Interviewer: The target, RING-H2 finger protein ATL54 from Quercus suber, has this sequence: MKNQPELEEHNAELPHNHDHQPHAPMPELPQREFHAGEATTDCPVCLEELVEGESLVELPTCLHAFHPACIETWLTRNHASCPVCRLHIELQVDNVV

The starting antibody Fv is: VH: EVQLVQSGAEVKKPGASVKVSCKASGYTFTRYLMYWVRQAPGQGLEWIGEIAPGDGYRNFNEKFKSRATLTVDTSTSTAYLELSSLRSEDTAVYYCARDSPRTYWGQGTLVTVSS VL: DIQMTQSPSSLSASVGDRVTITCKASQNVIAFLAWFQQKPGKAPKGLIYSGTSLSSGVPSRFSGSGSGTDFTLTISSLQPEDFATYYCQQDFDTPWTFGQGTKVEIK

The two are predicted to dock like this:
Amino acid sequence: MKNQPELEEHNAELPHNHDHQPHAPMPELPQREFHAGEATTDCPVCLEELVEGESLVELPTCLHAFHPACIETWLTRNHASCPVCRLHIELQVDNVV
Amino acid sequence: EVQLVQSGAEVKKPGASVKVSCKASGYTFTRYLMYWVRQAPGQGLEWIGEIAPGDGYRNFNEKFKSRATLTVDTSTSTAYLELSSLRSEDTAVYYCARDSPRTYWGQGTLVTVSS
Amino acid sequence: DIQMTQSPSSLSASVGDRVTITCKASQNVIAFLAWFQQKPGKAPKGLIYSGTSLSSGVPSRFSGSGSGTDFTLTISSLQPEDFATYYCQQDFDTPWTFGQGTKVEIK
């Protein structure tokens, strides 16, 4: 389920690779809960503490985890790599087979 | 083990184009972004843009967007930067680099633009 | 664009000295800052990534600190091979921008 809440002018003016435009709908990324005892204790994007039971997004290949809003903001700024390890993230668009 | 080997120095006149190659080895070429940086003589570093070899994603510094073309040839694990409409201020050493926890850089390619 | 300002522009130091270089971002970059070393005629070499993380193979005398807008590279005991120019770079928002460099020279 995709949600496009607003049409902000700053997203529309950055044309680049036509296959992976940043204003295209974000693919759903898998979420899970944070549990105490995990090695990562803070979100690497905002540097705020992770709280037991809150939602996290894990990136597919590297499995680094973030607050959902934090990684969404990172990816919409044309960042095509993990904030931690810089492995390339191939973003999927709607209606891809 | 990771190596990025760039093409040799170029001398160009204003208005011409230059195409610099960067051959990668020692890692899976399609898994990481390749980015391009330049350094004018006696100056700092300036990011030009980046390309994902596996899926065609590209992103550019706005300063270069109209003149820079980034391409790859995955069969030879080679990335290319083409810069058109050259000016004297484009005289610089051009580097390719692969981003990771540890950044790997090519040896640099001097491009000199003079009349 | 996020501007990165390094200070000092240059410094002179002796082997064994503690050297501190600062980098200030015009906007909050959280921890998305890297440090590079460059010797004349050579490509840059990564030292520090994510503000504080030491790149593989970099001697432990190099350390990074800070977050937000103010970052510091420290060389705890300067060695002969450390005379070089040092750059910071933010990778929080495009374009990825570099500081103007700090040249560390032998005294």

Where do they meet?

Designer: Mainly at the target's loops around Val45 and from Asn78 to His88, plus helical Trp74 and Arg77. Binder residues are marked VH or VL, the rest are the target's, and each chain is numbered sequentially. Every structure and outcome here is computed; nothing is measured.

Interviewer: True or false: VH Tyr32 to Asn, Ala52 to Lys and Tyr57 to Phe, with VL Ile30 to Asn, strengthen predicted binding.

Designer: False; it weakens, and no reliable pose emerges. The original residues touch Leu87, His88, Asn78, Ala80, Val45 and Leu47. Putting polar groups against greasy surfaces and removing the hydroxyl of VH Tyr57 could both hurt.

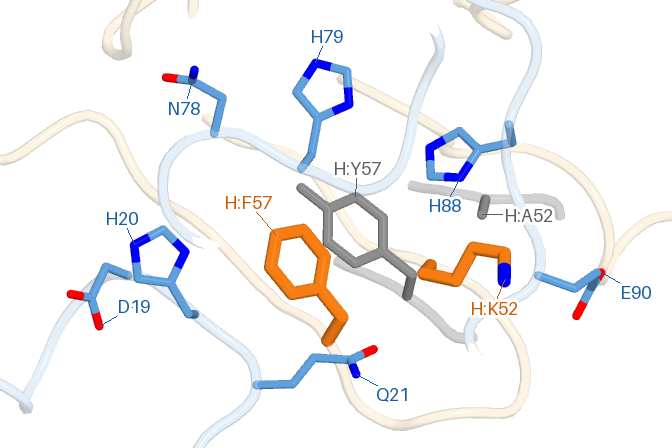
VH Tyr57 to Phe and Ala52 to Lys near Asn78, His79 and His88, with old side chains gray, new ones orange and target residues blue. Only one of the repeated predictions is pictured each time, with dashes for its possible hydrogen bonds; the discussion ignores those that don't recur across predictions.

Interviewer: Do VH Tyr32 to Trp, Asp99 to Gln and Ser100 to Thr, with VL Asp91 to Trp, weaken or strengthen binding?

Designer: They weaken it in the prediction, leaving the pose uncertain. Both aspartates lie against Arg86, VL Asp91 forming a salt bridge, so losing their charges is a plausible cause.

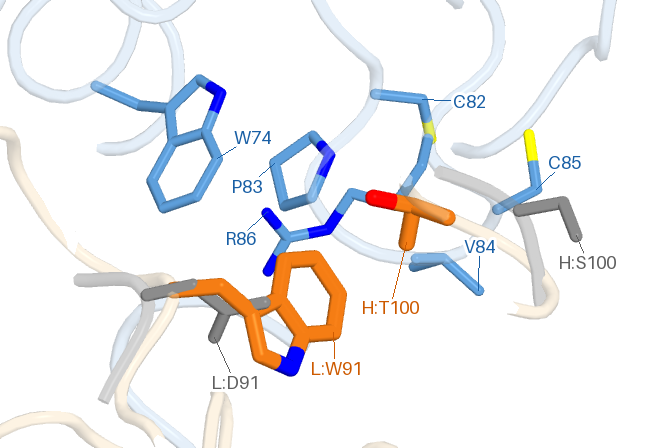
VL Asp91 to Trp and VH Ser100 to Thr near Cys85 and Arg86, overlaid on the earlier pose.

Interviewer: Is VH Gly56 to Pro with VL Phe92 to Val an improvement over the baseline?

Designer: No, it's a predicted step backward, without a dependable pose. VL Phe92 rests on Arg77, which valine may be too short to cover. VH Gly56 has no stable contact, but proline could distort CDR-H2.

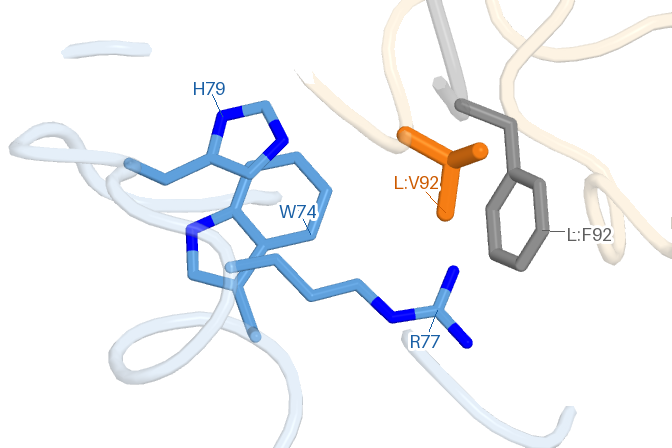
VL Phe92 to Val beside Trp74, Arg77 and His79.

Interviewer: Does binding get worse or better with VH Asp55 to His and VL Asp93 to Asn?

Designer: Worse, most likely, and the model settles on no clear pose. VH Asp55 hydrogen-bonds to His88, while VL Asp93 grazes Arg77 and His79. Acids may suit these neighbours better.

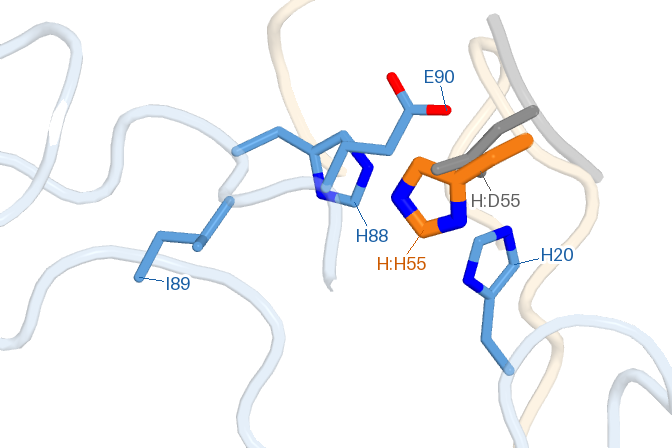
VH Asp55 to His near His88 and Glu90, overlaid on the earlier pose.

Interviewer: What do VH Tyr32 to Leu and VL Phe92 to Trp do to affinity?

Designer: They leave predicted affinity about where it is. The pose shifts, with leucine still against Leu87 and tryptophan reaching beyond Arg77 to Val45, Thr73 and Trp74. The extra contact brings no net gain, so the starting design remains the baseline.

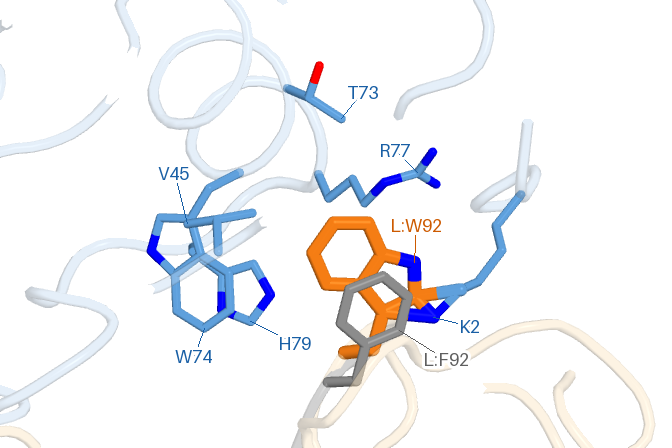
VL Phe92 to Trp among Val45, Thr73, Trp74 and Arg77.

Interviewer: True or false: VH Arg58 to Thr, with VL Ile30 to Leu, Ser55 to Ala and Phe92 to Trp, strengthens predicted binding.

Designer: True, it improves, and all four join the baseline. The larger ring in CDR-L3 again spans Val45, Thr73, Trp74 and Arg77. VL Leu30 keeps Val45 but loses Leu47, and the other two positions make no lasting contact. Tryptophan may help, but this trial cannot separate the four.

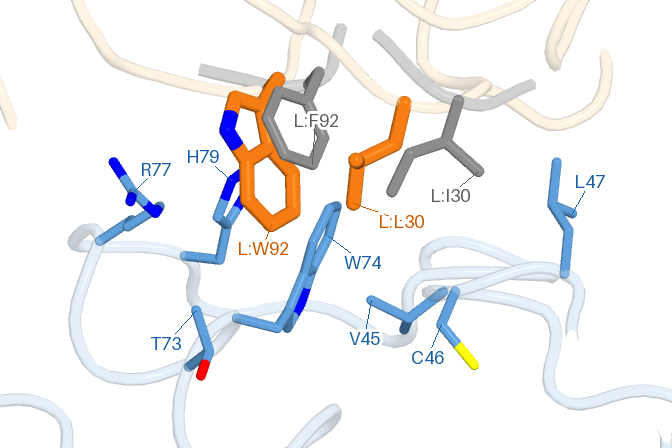
VL Phe92 to Trp and Ile30 to Leu near Val45, Leu47, Trp74 and Arg77.

Interviewer: Do VH Leu33 to Phe and Ala52 to Asn weaken or strengthen binding?

Designer: Neither; the prediction holds steady, and so does the baseline. Phenylalanine trades Ala80 for His79 and Ser81, keeping His88. Asparagine gains a hydrogen bond to His88, but VH Asp55 loses its own as the pose moves, so the changes may cancel.

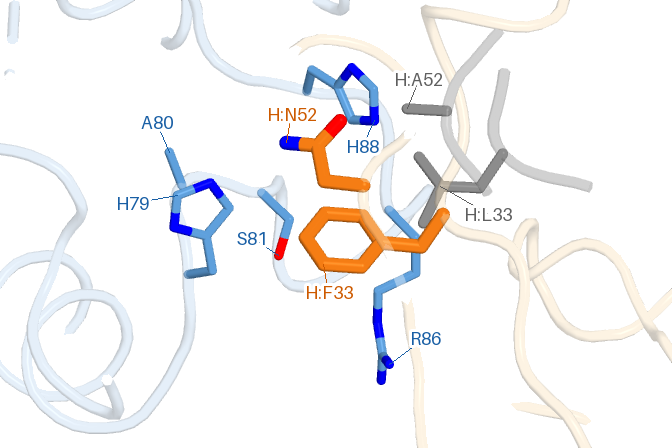
VH Leu33 to Phe and Ala52 to Asn near His79, Ser81 and His88.

Interviewer: Is VL Ala31 to His with Thr94 to Leu an improvement?

Designer: Yes, a predicted improvement, and both are kept. In CDR-L1, alanine touches only Leu47; histidine adds Val45 and a hydrogen bond to the Pro44 backbone. In CDR-L3, leucine settles against Asn78, which threonine only brushes, and His79, which VL Trp96 releases. Either longer side chain could help by filling a gap.

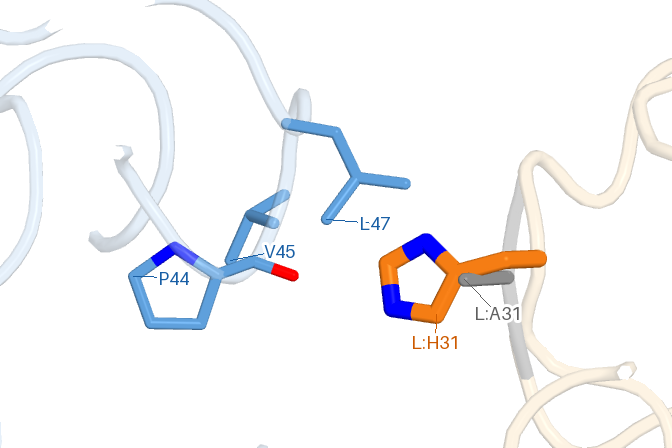
VL Ala31 to His beside Pro44, Val45 and Leu47.

Interviewer: Does binding get worse or better with VH Leu33 to Tyr?

Designer: Much better, the model predicts, and it enters the baseline. Leucine in CDR-H1 touches Ala80 and His88; tyrosine lies against His79 and His88 and hydrogen-bonds to the Ala80 backbone. The pose shifts, so VH Glu50 bonds to His79 and VH Tyr57 leaves Asn78 and Ala80 for His23. This mutation comes alone and earns the credit. Phenylalanine brought no gain earlier, suggesting the hydroxyl matters, although that trial included another mutation.

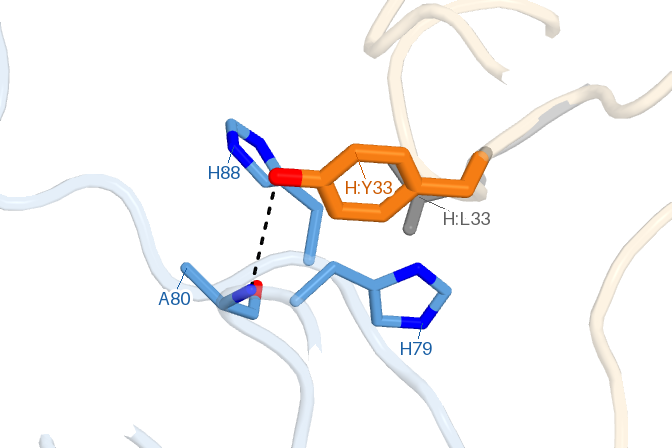
VH Leu33 to Tyr near His79, Ala80 and His88, with the old binder overlaid on the new pose.

Interviewer: What do VH Gly56 to Gln and Asp99 to Arg do to affinity?

Designer: They reduce predicted affinity sharply. VH Asp99 in CDR-H3 now hydrogen-bonds to His79 and forms a salt bridge with Arg86. Arginine loses both and puts a positive charge beside Arg86, the likeliest problem. VH position 56 stays out of steady contact.

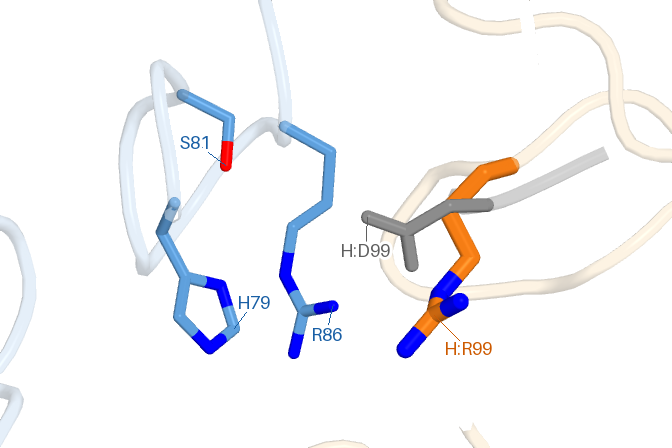
VH Asp99 to Arg near His79, Ser81 and Arg86.

Interviewer: True or false: VH Arg31 to Gly with VL Gly51 to Ala strengthens predicted binding.

Designer: False; it gets much weaker. Glycine keeps arginine's backbone hydrogen bond to His88 but loses Leu87. Neither residue at VL 51 holds the target. The pose moves, and VH Tyr33 and Glu50 lose His79, though the local contacts don't explain why.

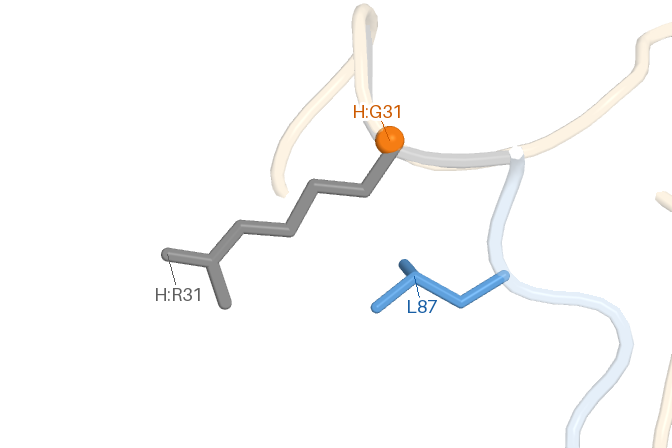
VH Arg31 to Gly beside Leu87, with the old binder overlaid on the new pose.

Interviewer: Do VH Tyr32 to His, Thr58 to Asp and Ser100 to Phe, with VL Phe32 to Tyr, weaken or strengthen binding?

Designer: They weaken it greatly in the model. VH His32 gives up tyrosine's contacts with Arg86 and Leu87. VL Tyr32 keeps Trp74 but loses Val45 and Pro83, perhaps because a hydroxyl suits that greasy patch poorly. VH Phe100 gains Val84 and Cys85 as the pose shifts, apparently too little to compensate, and VH Asp58 makes no stable contact.

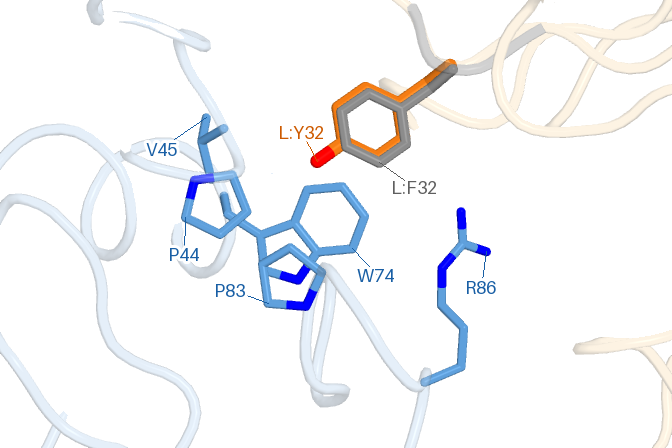
VL Phe32 to Tyr near Val45, Trp74 and Pro83, with the old binder overlaid on the new pose.

Interviewer: Is VH Asp99 to Trp with VL Trp92 to Phe an improvement?

Designer: No, it's a large predicted step backward. VH Trp99 touches Arg86 but lacks the salt bridge and the bond to His79. The smaller VL Phe92 keeps Trp74 and Arg77 but loses Val45 and Thr73. Either loss could contribute.

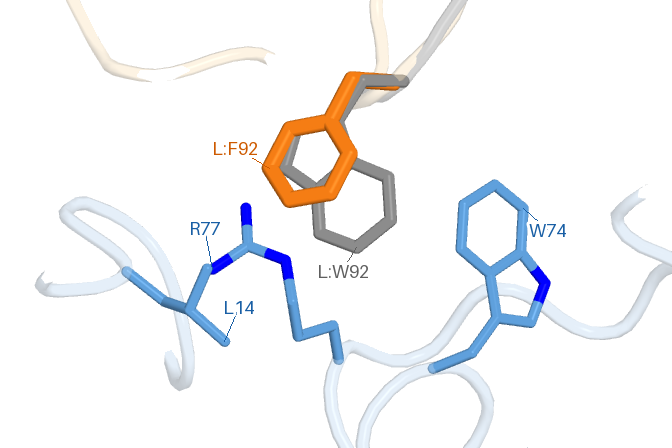
VL Trp92 to Phe near Trp74 and Arg77, with the old binder overlaid on the new pose.

Interviewer: Does binding get worse or better with VH Tyr33 to Phe, Glu50 to Gln and Asp99 to Gln, plus VL Trp96 to Thr?

Designer: Far worse, most likely. All four positions lose His79. VH Phe33 also drops the bond to Ala80, VL Thr96 leaves Asn78, and VH Gln99 has only a hydrogen bond to Arg86. Dismantling this network probably explains the fall.

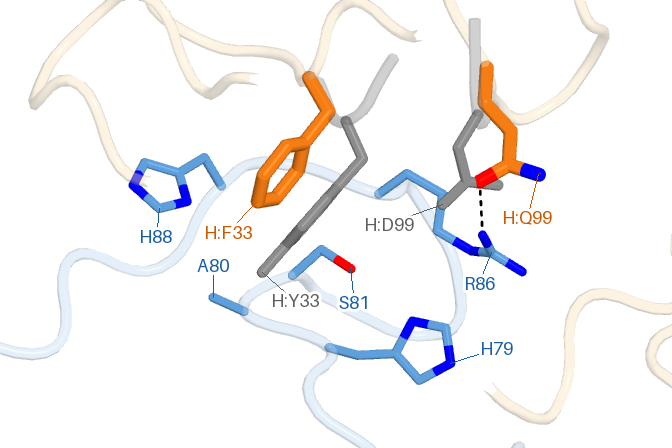
VH Tyr33 to Phe and Asp99 to Gln near His79, Ala80 and Arg86.

Interviewer: What do VH Arg31 to Gly and VL Asp93 to Ser do to affinity?

Designer: They leave predicted affinity essentially unchanged, and neither is kept. Glycine again loses Leu87 while retaining the His88 backbone bond; serine touches Arg77 without aspartate's salt bridge. Both side chains seem dispensable, which casts suspicion on VL Gly51 to Ala in the earlier pairing, without proving it.

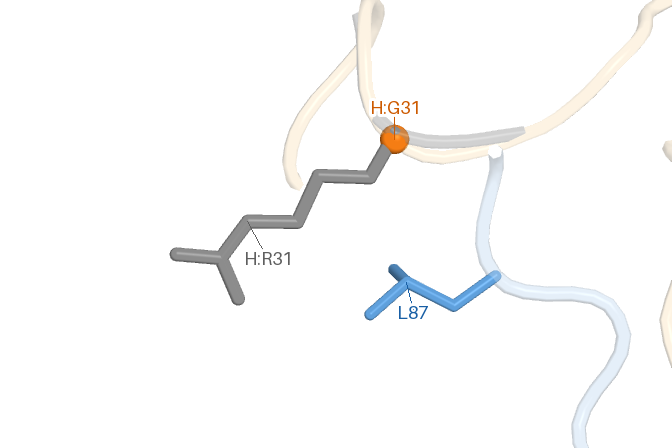
VH Arg31 to Gly beside Leu87, with the old binder overlaid on the new pose.

Interviewer: Which design is best overall?

Designer: The baseline carrying VH Tyr33 and Thr58 with VL Leu30, His31, Ala55, Trp92 and Leu94. It has a confidently modelled interface and is predicted to bind far better than the start: VH: EVQLVQSGAEVKKPGASVKVSCKASGYTFTRYYMYWVRQAPGQGLEWIGEIAPGDGYTNFNEKFKSRATLTVDTSTSTAYLELSSLRSEDTAVYYCARDSPRTYWGQGTLVTVSS VL: DIQMTQSPSSLSASVGDRVTITCKASQNVLHFLAWFQQKPGKAPKGLIYSGTSLASGVPSRFSGSGSGTDFTLTISSLQPEDFATYYCQQDWDLPWTFGQGTKVEIK

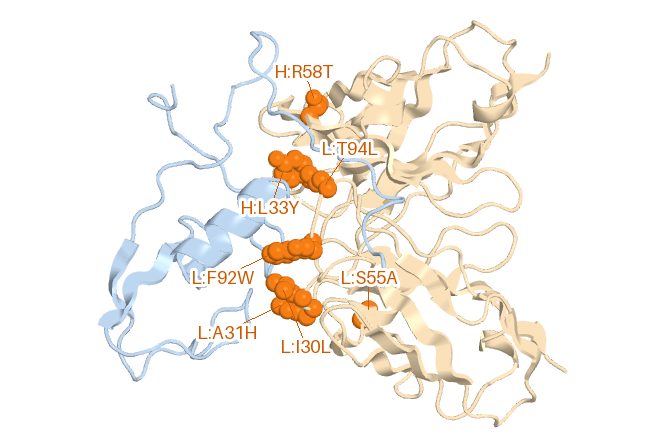
The final complex, target pale blue and binder pale orange, with side chains changed from the start as orange spheres.

Interviewer: What does this target want from a binder?

Designer: The predictions favor surrounding His79 with partners that pack and hydrogen-bond. Tyrosine at VH 33 has the clearest support, joined by VH Glu50 and Asp99, with VL Leu94 and Trp96 also covering Asn78. They favor acids facing Arg86, at VH 99 and VL 91, and keeping VH Asp55 beside His88. The patch around Val45 and Trp74 suits VL Phe32 and Trp92, with VL His31 reaching the Pro44 backbone.

They disfavor positive or neutral replacements for VH Asp99, small polar residues at VH 32, and possibly substitutions at VH Gly56 and VL Gly51, though each warning rests on combined mutations. Extra contacts seem worth little when the network around His79 and Arg86 comes apart.